Variants of a helical minibinder against a flavodoxin-like domain

An arginine beside a methionine-rich patch marked the site on the target, a flavodoxin-like domain-containing protein, where the binder's second helix gave way to a short C-terminal tail. The 66-residue binder laid two helices across this patch and extended its tail toward nearby loops. Every structure and binding outcome described here was predicted by computation, and none was measured.

Target sequence: MKALVVYSSRTGNTRKIAEAIAAVLPGCELYPVESAPAPEGYDLVAVGYWVDKGMPDAQAKAYLETVRDAKVALFGTLGAWPDSDHARDCIAQGEALVNAPERRNKVLGTYLCQGKVDPKIVAMMQKMASDVHPMTPERKARLEEAAKHPDEADCLRAQEAFKGFAEQVA

Starting binder sequence: SPEEEDEKEQESFMAKFEELQAQYKEVLKKLEESGENREKLEARLAELAEQLSTTFDKFWALFVNQ

A model of the two together, with the target as the first chain:
């Protein structure tokens, strides 16, 4: 099996997951999206994104738009709770980029996990939080949890998911 | 680039928030120094607090809750 793993990553979250996936796909090729080869000629094409306004980020989206006649699996990171309606919508939006019948792709599935929010964004938000507009307990809890991710368990779950996807290719 | 667009938008939100915060502090100072126009000043404080809250919530939705 010849596998390609392509990732788009802003702050390192999605790169960490991509590296974990590549470690369990023997002989796979791993590229950042900026230097990735065309998707033709691979038995499995894995594309990783970070969630940007409910969608795969622009670079990952552009790459996904070139994928056709492939067995495709997606992975990504988001700041929101991974078992939320928002996360499910993000998965649907990502798969919609590649699942049109005329593309002739087989969409194997998507793995999303939480990733830490960019420290620059956290710093800006902390400056905006005040006695007038204090951060809610729910927002604080979500930021605190996201900051722990992607963790080792997230990487293991990504590896398990992609071992399963690889079995569908064989 | 989408990253450069986001950074400019983030800076715009920060500038807007800082200006609103400065206006809030100015009105609060006027209210503490004088009882004149108390009703108008209190209404302006409530308006500014709402604008600060809305600005924060939009920033959260765009850049944190992703």
């Amino acid at each position: 099996m010849k596998a390609l793993v392509v990732y788009s990553s802003r702050t390192g979250n999605t790169r960490k997951i991509a590296e974990a996936i590549a470690a369990v796909l023997p002989g796979c090729e791993l590229y950042p999206v900026e230097s990735a080869p065309a998707p033709e000629g691979y038995d499995l094409v894995a594309v990783g994104y970070w969630v940007d306004k409910g969608m795969p980020d622009a670079q990952a989206k552009a790459y996904l738009e070139t994928v056709r006649d492939a067995k495709v699996a997606l992975f990504g990171t988001l700041g929101a709770w991974p078992d939320s309606d928002h996360a499910r919508d993000c998965i649907a939006q990502g798969e919609a980029l590649v699942n049109a019948p005329e593309r002739r792709n087989k969409v194997l599935g998507t793995y999303l996990c939480q990733g830490k929010v960019d420290p620059k964004i956290v710093a800006m938000m902390q400056k905006m939080a005040s006695d007038v507009h204090p951060m809610t307990p729910e927002r604080k809890a979500r930021l605190e949890e996201a900051a722990k991710h992607p963790d080792e368990a997230d990487c293991l779950r990504a590896q398990e998911a992609f071992k399963g996807f690889a079995e569908q290719v064989a | 680039s989408p990253e450069e667009e986001d950074e400019k938008e983030q800076e715009s939100f920060m500038a807007k928030f800082e200006e609103l915060q400065a206006q809030y502090k100015e009105v609060l100072k006027k209210l503490e120094e004088s009882g004149e126009n108390r009703e108008k000043l209190e209404a302006r404080l409530a308006e500014l607090a709402e604008q600060l809250s809305t600005t924060f919530d939009k920033f959260w939705a765009l850049f944190v809750n992703q």

Each round was compared with its parent, the best design up to that point, beginning with the starting binder. All mutations were in the binder.

Round 1. F56L shortened a second-helix residue whose ring had rested against target M128, H133, M135 and R139. The mutation was computed to be neutral and was not kept. Leucine touched target M125 and M128, while binder Y24 and S53 stopped packing against target V132 and H133. A smaller hydrophobic group could apparently compensate by settling among the flexible methionines.

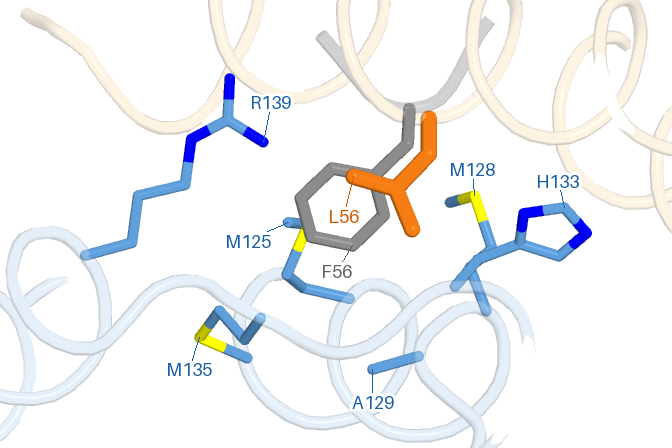
F56L is shown with target M125, M128, A129, H133, M135 and R139, with the old side chain in gray, the new one in orange and target residues in blue. The close-ups each come from a single predicted structure, whose polar contacts are dashed; only those that persist from model to model count as bonds in the text.

Round 2. W60I was combined with V64W. On the second helix, W60 had contacted target M125, R139, R142 and L143; in the tail, V64 had touched target M125 and made a backbone hydrogen bond to R142. The pair was computed to be unfavorable. No reliable bound arrangement emerged, so lost tryptophan packing could not be distinguished from possible crowding in the tail.

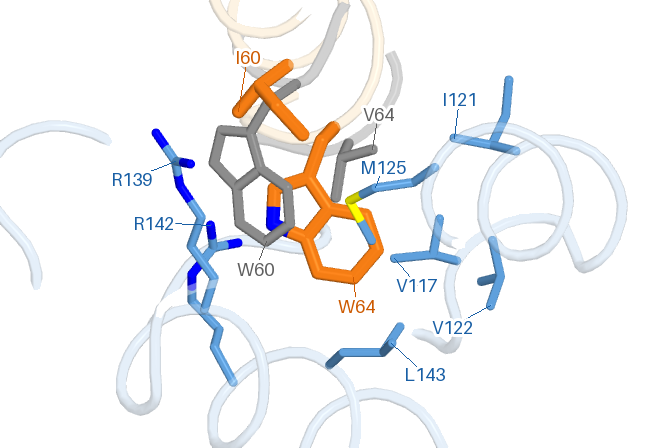
W60I and V64W are shown with target V117, I121, V122, M125, R139, R142 and L143.

Round 3. P2K replaced a proline at the start of the first helix that had only grazed target A58. The computed effect was neutral, and the parent stayed. Lysine formed a salt bridge with target D52 but also approached target K53, so attraction and repulsion may have cancelled.

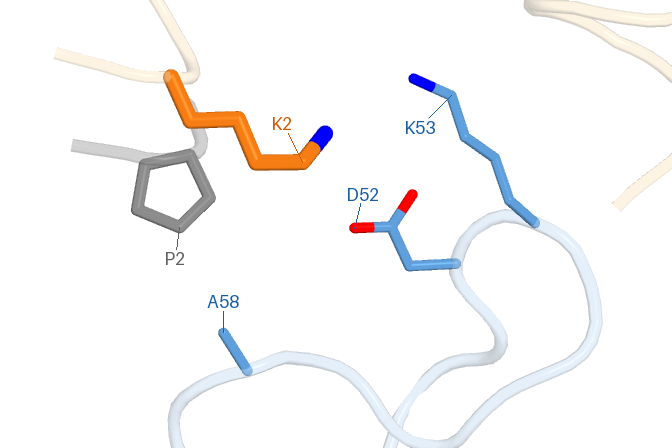
P2K is shown with target D52, K53 and A58.

Round 4. D6E in the first helix accompanied L62F in the second. D6 had formed a salt bridge with target K53 near the like-charged D52, and L62 had leaned on the same lysine. Together they were computed to be neutral and were set aside. E6 paired with target R10 but remained near D52, while F62 scarcely reached the lysine. One salt bridge seemed simply to have replaced another.

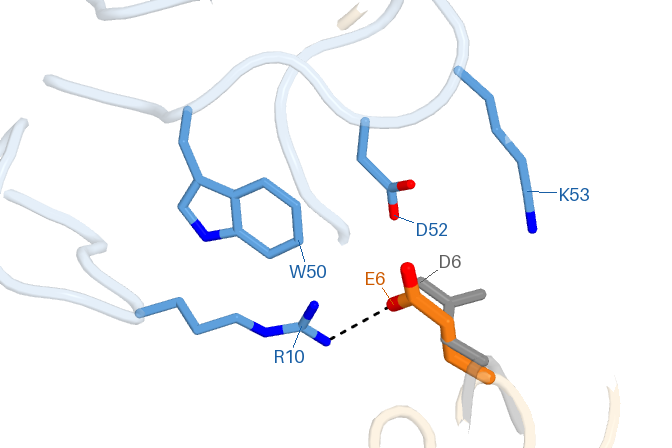
D6E is shown with target R10, W50, D52 and K53.

Round 5. Q10R and E18Y altered the first helix, where Q10 had lain against target I121 and M124 and E18 had lacked a consistent partner. This variant was computed to be neutral, leaving the parent in place. The arginine preserved the packing, presumably through its aliphatic stem, but neared the positive charge of target R10. The tyrosine only brushed target K127.

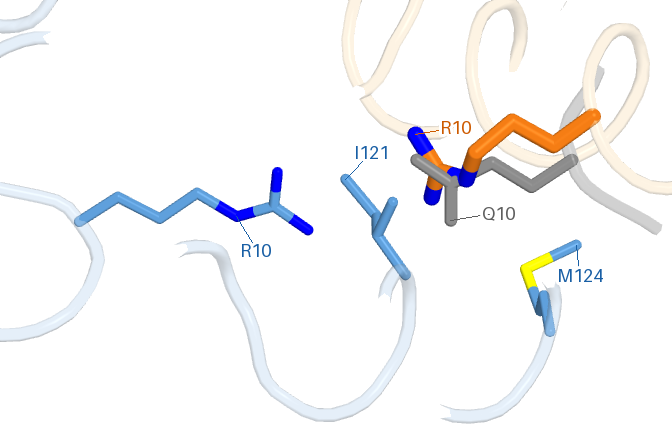
Q10R is shown with target R10, I121 and M124.

Round 6. A49W and T55D changed second-helix residues that had made marginal contact with target V132 and M128, respectively. The combination, computed to be neutral, was not retained. W49 lay against target H133, D55 had no stable partner, and binder Q21 gained a hydrogen bond to target S130. The contacts did not explain why these additions brought no predicted gain.

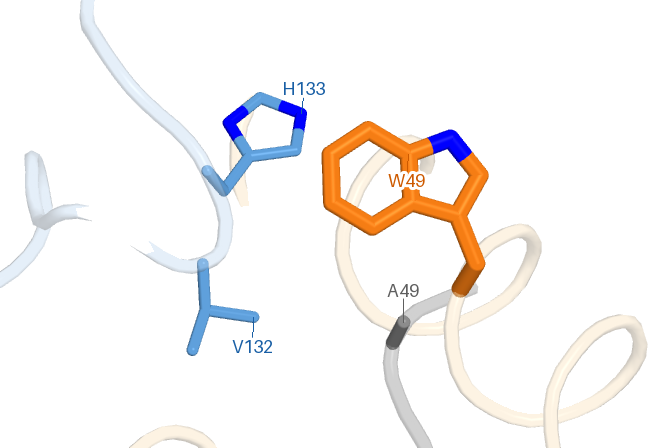
A49W is shown with target V132 and H133.

Round 7. W60L and F63K removed two aromatic groups from the second helix. W60 had sat against target M125, R139, R142 and L143, and F63 against target I121. The result was computed to be strongly unfavorable, and the binder could not be placed with confidence. Reduced packing and a charge beside a hydrophobic residue were both plausible causes, but neither mutation was tested alone.

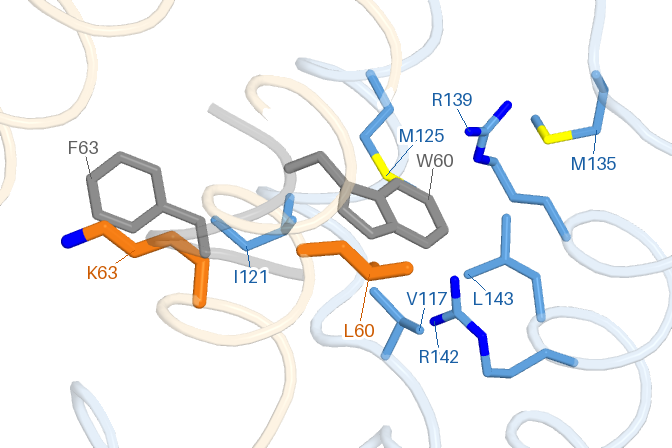
W60L and F63K are shown with target V117, I121, M125, M135, R139, R142 and L143.

Round 8. F59W was paired with N65H. F59, on the second helix, had nestled among target I121, M124, M125 and M128, while N65 in the tail had hydrogen-bonded to target R142. These mutations were computed to be unfavorable. Without a dependable model of the complex, the cause remained open: tryptophan may have been too large, or histidine may have disturbed the tail.

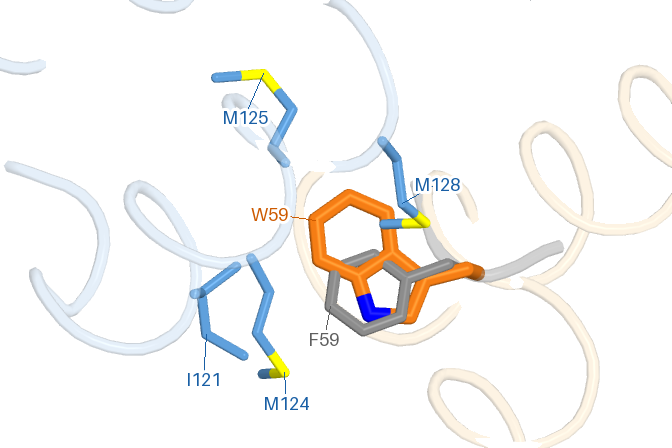
F59W is shown with target I121, M124, M125 and M128.

Round 9. Y24F removed the hydroxyl from a first-helix tyrosine that had contacted target V132. It was computed to be neutral and was not adopted. Phenylalanine made the same contact, suggesting that the ring sufficed against this nonpolar side chain.

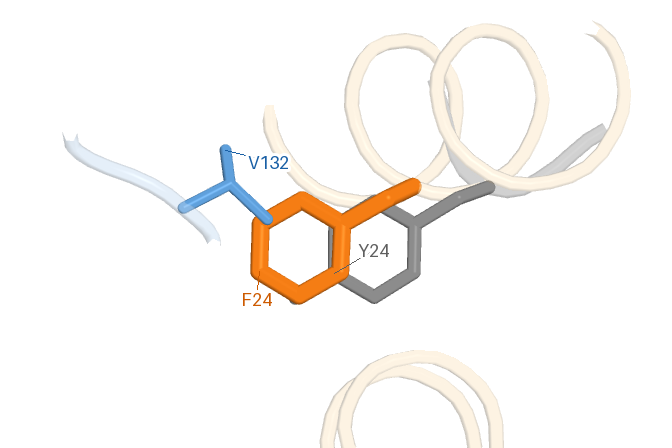
Y24F is shown with target V132.

Round 10. D6A removed the carboxylate that had paired with target K53 while lying close to target D52. The change was computed to be neutral, and D6 remained. Alanine made no persistent contact. As in round 4, this position seemed to matter little, perhaps because the nearby negative charge offset the salt bridge.

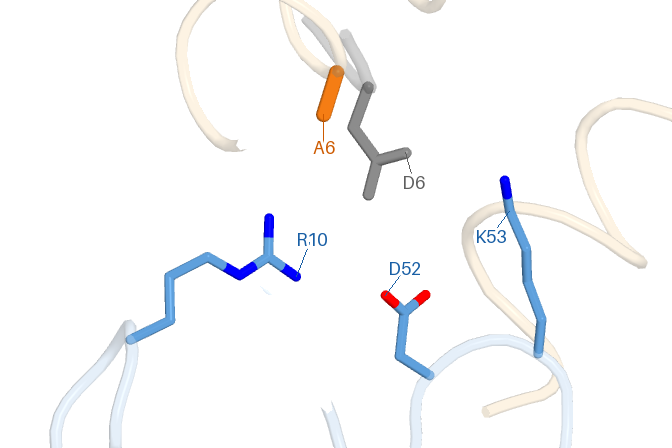
D6A is shown with target R10, D52 and K53.

Round 11. Q66I changed the last residue of the tail, which had touched target D52 and hydrogen-bonded to the backbone of target K53, G79 and A80. The mutation was computed to be favorable, and the variant became the parent. Isoleucine kept the backbone bonds to G79 and A80 and rested against target K53, although binder S53 lost its packing with target H133. Nonpolar contact with the lysine's hydrocarbon stem may have helped in this background.

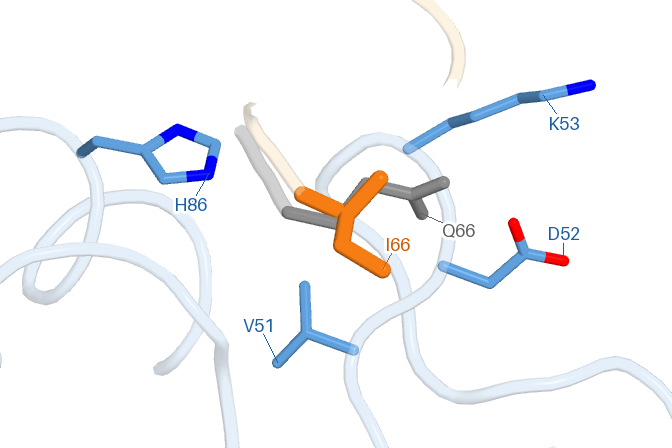
Q66I is shown with target V51, D52, K53 and H86.

Round 12. F17S put a small polar residue in place of a first-helix ring that had contacted target M128. It was computed to be favorable and was carried forward. Serine still touched M128, binder Q21 gained a hydrogen bond to the backbone of target K127, and binder S53 again packed against target H133. Removing bulk may have let the helices seat more closely.

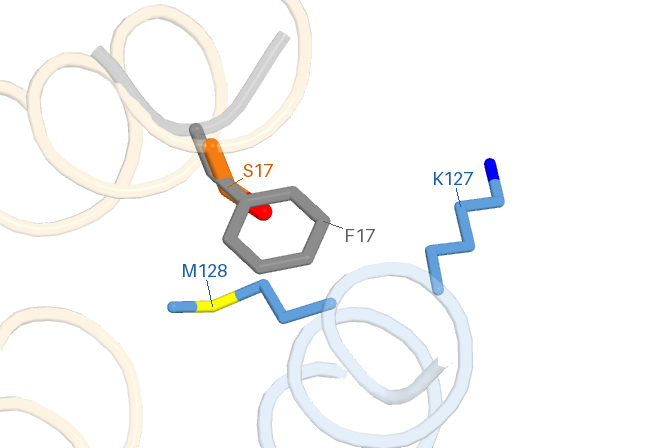
F17S is shown with target K127 and M128.

Round 13. W60Y and L62Y introduced tyrosines where, in this parent, W60 had touched target M125, R139 and L143 and L62 had touched target K53. The computed outcome was unfavorable. Y60 contacted M125, R139 and R142 of the target and hydrogen-bonded to R142, but no longer reached L143; Y62 only skimmed the lysine. The new bond may not have repaid the lost packing, though the two mutations were not separated.

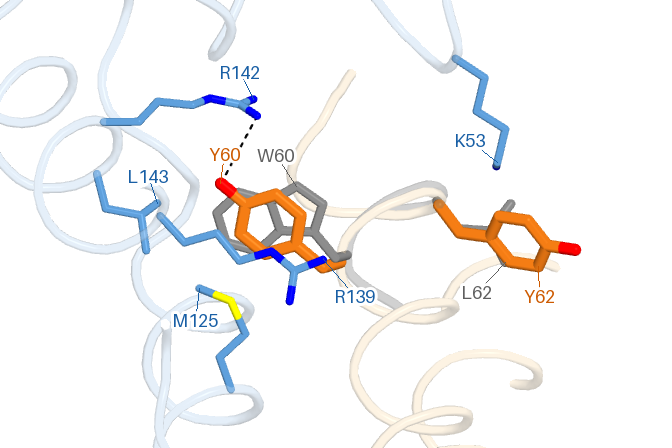
W60Y and L62Y are shown with target K53, M125, R139, R142 and L143.

Round 14. I66Q restored the terminal glutamine. In the parent, isoleucine had contacted target W50, D52 and K53 and made a backbone hydrogen bond with G79. The reversal was computed to be neutral, so I66 stayed. Glutamine lacked that packing but bonded through its backbone to target G79 and A80. The advantage seen in round 11 was thus not evident alongside S17, for reasons the contacts left unclear.

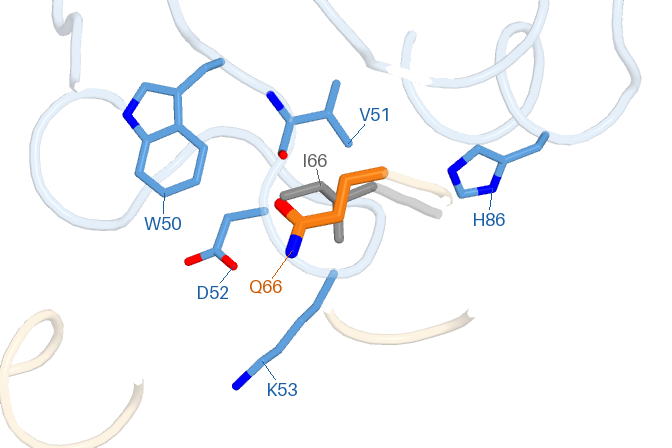
I66Q is shown with target W50, V51, D52, K53 and H86.

Round 15. E7Q and F63Y altered a first-helix glutamate that had formed a salt bridge with target K120 and the ring that had met target I121. The pair was computed to be neutral and was dropped. Q7 had no lasting contact, whereas Y63 still met I121. The salt bridge appeared dispensable and the added hydroxyl tolerated.

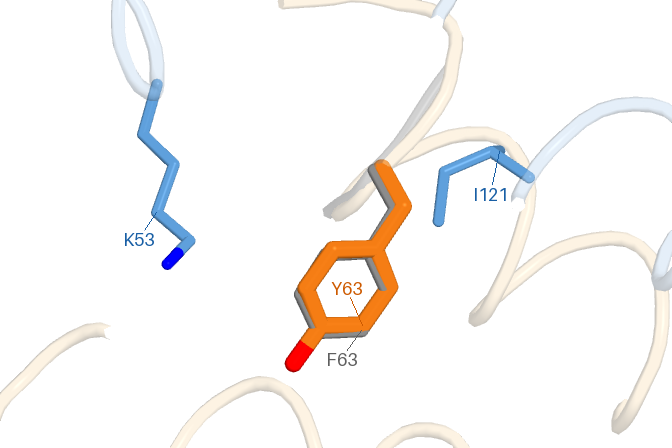
F63Y is shown with target K53 and I121.

Round 16. V64G was combined with I66Q, replacing tail side chains that had touched target M125 (V64) and target W50, D52 and K53 (I66). Computed to be favorable, this variant became the parent. G64 retained the backbone hydrogen bond to target R142, Q66 bonded to the backbone of target G79 and A80, and binder F56 gained contact with target M135. I66Q alone had produced the latter two changes without benefit, which pointed to V64G. Glycine's flexibility may have eased strain in the tail.

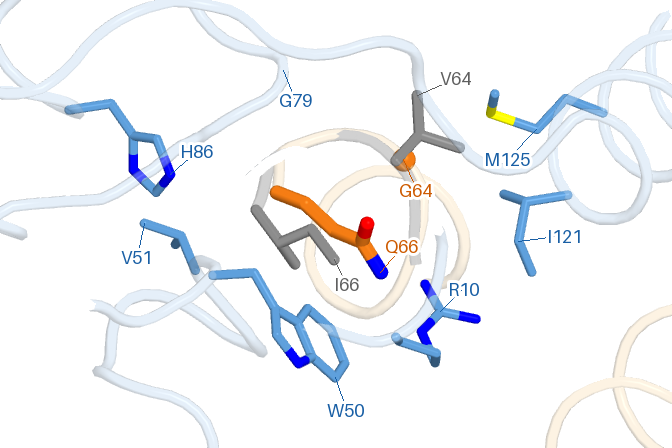
V64G and I66Q are shown with target R10, W50, V51, G79, H86, I121 and M125.

Round 17. S53K in the second helix accompanied N65G in the tail. S53 had touched target H133, while N65 had hydrogen-bonded to target R142 and, through its backbone, to target H86. The pair was computed to be favorable, and both mutations were kept. The new lysine still contacted H133. G65 took over the backbone bonds with target G79 and A80 from Q66, which now hydrogen-bonded to target G54 and H86 and lay against the histidine. This shift suggested a better-fitting tail, although a contribution from the lysine could not be excluded.

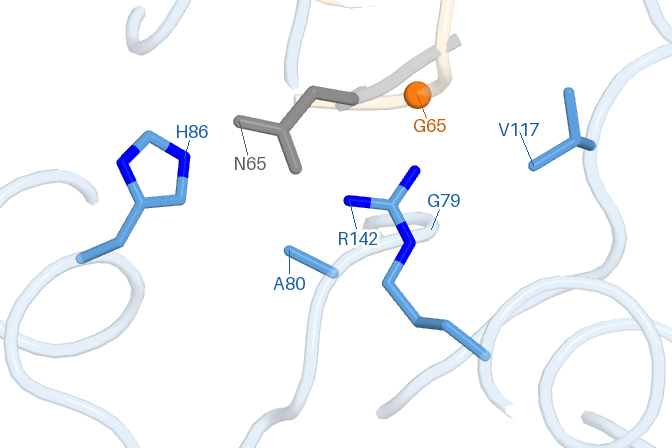
N65G is shown with target G79, A80, H86, V117 and R142.

Round 18. W60Q substituted an amide for the indole that had spanned target M125, R139, R142 and L143. This single mutation was computed to be strongly unfavorable. Glutamine touched M125 and R139 and hydrogen-bonded to the latter, but missed R142 and L143. Binder G64 and Q66 also lost their contacts with target R142. The broad ring probably both covered the nonpolar surface and held that arginine where the tail could engage it.

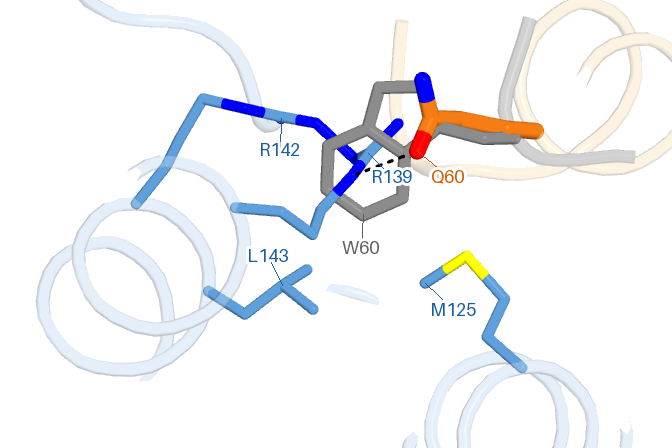
W60Q is shown with target M125, R139, R142 and L143.

The best design was that of round 17, which differed from the start by F17S, S53K, V64G and N65G, with position 66 back at glutamine. It was computed to be far more favorable than the starting binder, and its interface was predicted with confidence.

Final binder sequence: SPEEEDEKEQESFMAKSEELQAQYKEVLKKLEESGENREKLEARLAELAEQLKTTFDKFWALFGGQ

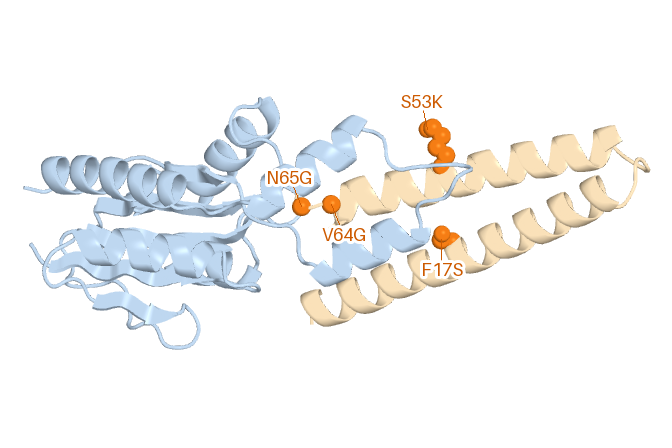
The final complex is shown with the target in pale blue, the binder in pale orange and the side chains that differ from the start as orange spheres.

Overall, the predictions favored a hydrophobic second-helix face, formed by F56, F59, W60 and F63, against the target's methionine-rich patch, with binder D57 pairing with target R139 alongside. Tryptophan at position 60 had the clearest support: every variant lacking it fared worse, even when the replacement added a hydrogen bond. Position 56 tolerated leucine and position 63 tyrosine. Tryptophan at 59 and lysine at 63 appeared only in unfavorable pairs, which argued for caution with both.

Around this core, the predictions favored a small side chain at position 17 and a flexible tail, with glycine at 64 and probably 65, whose backbone could hydrogen-bond to target G54, G79, A80, H86 and R142. They offered little reason to adjust peripheral charges or add aromatic groups at the rim, and weighed most heavily against giving up the large ring at position 60.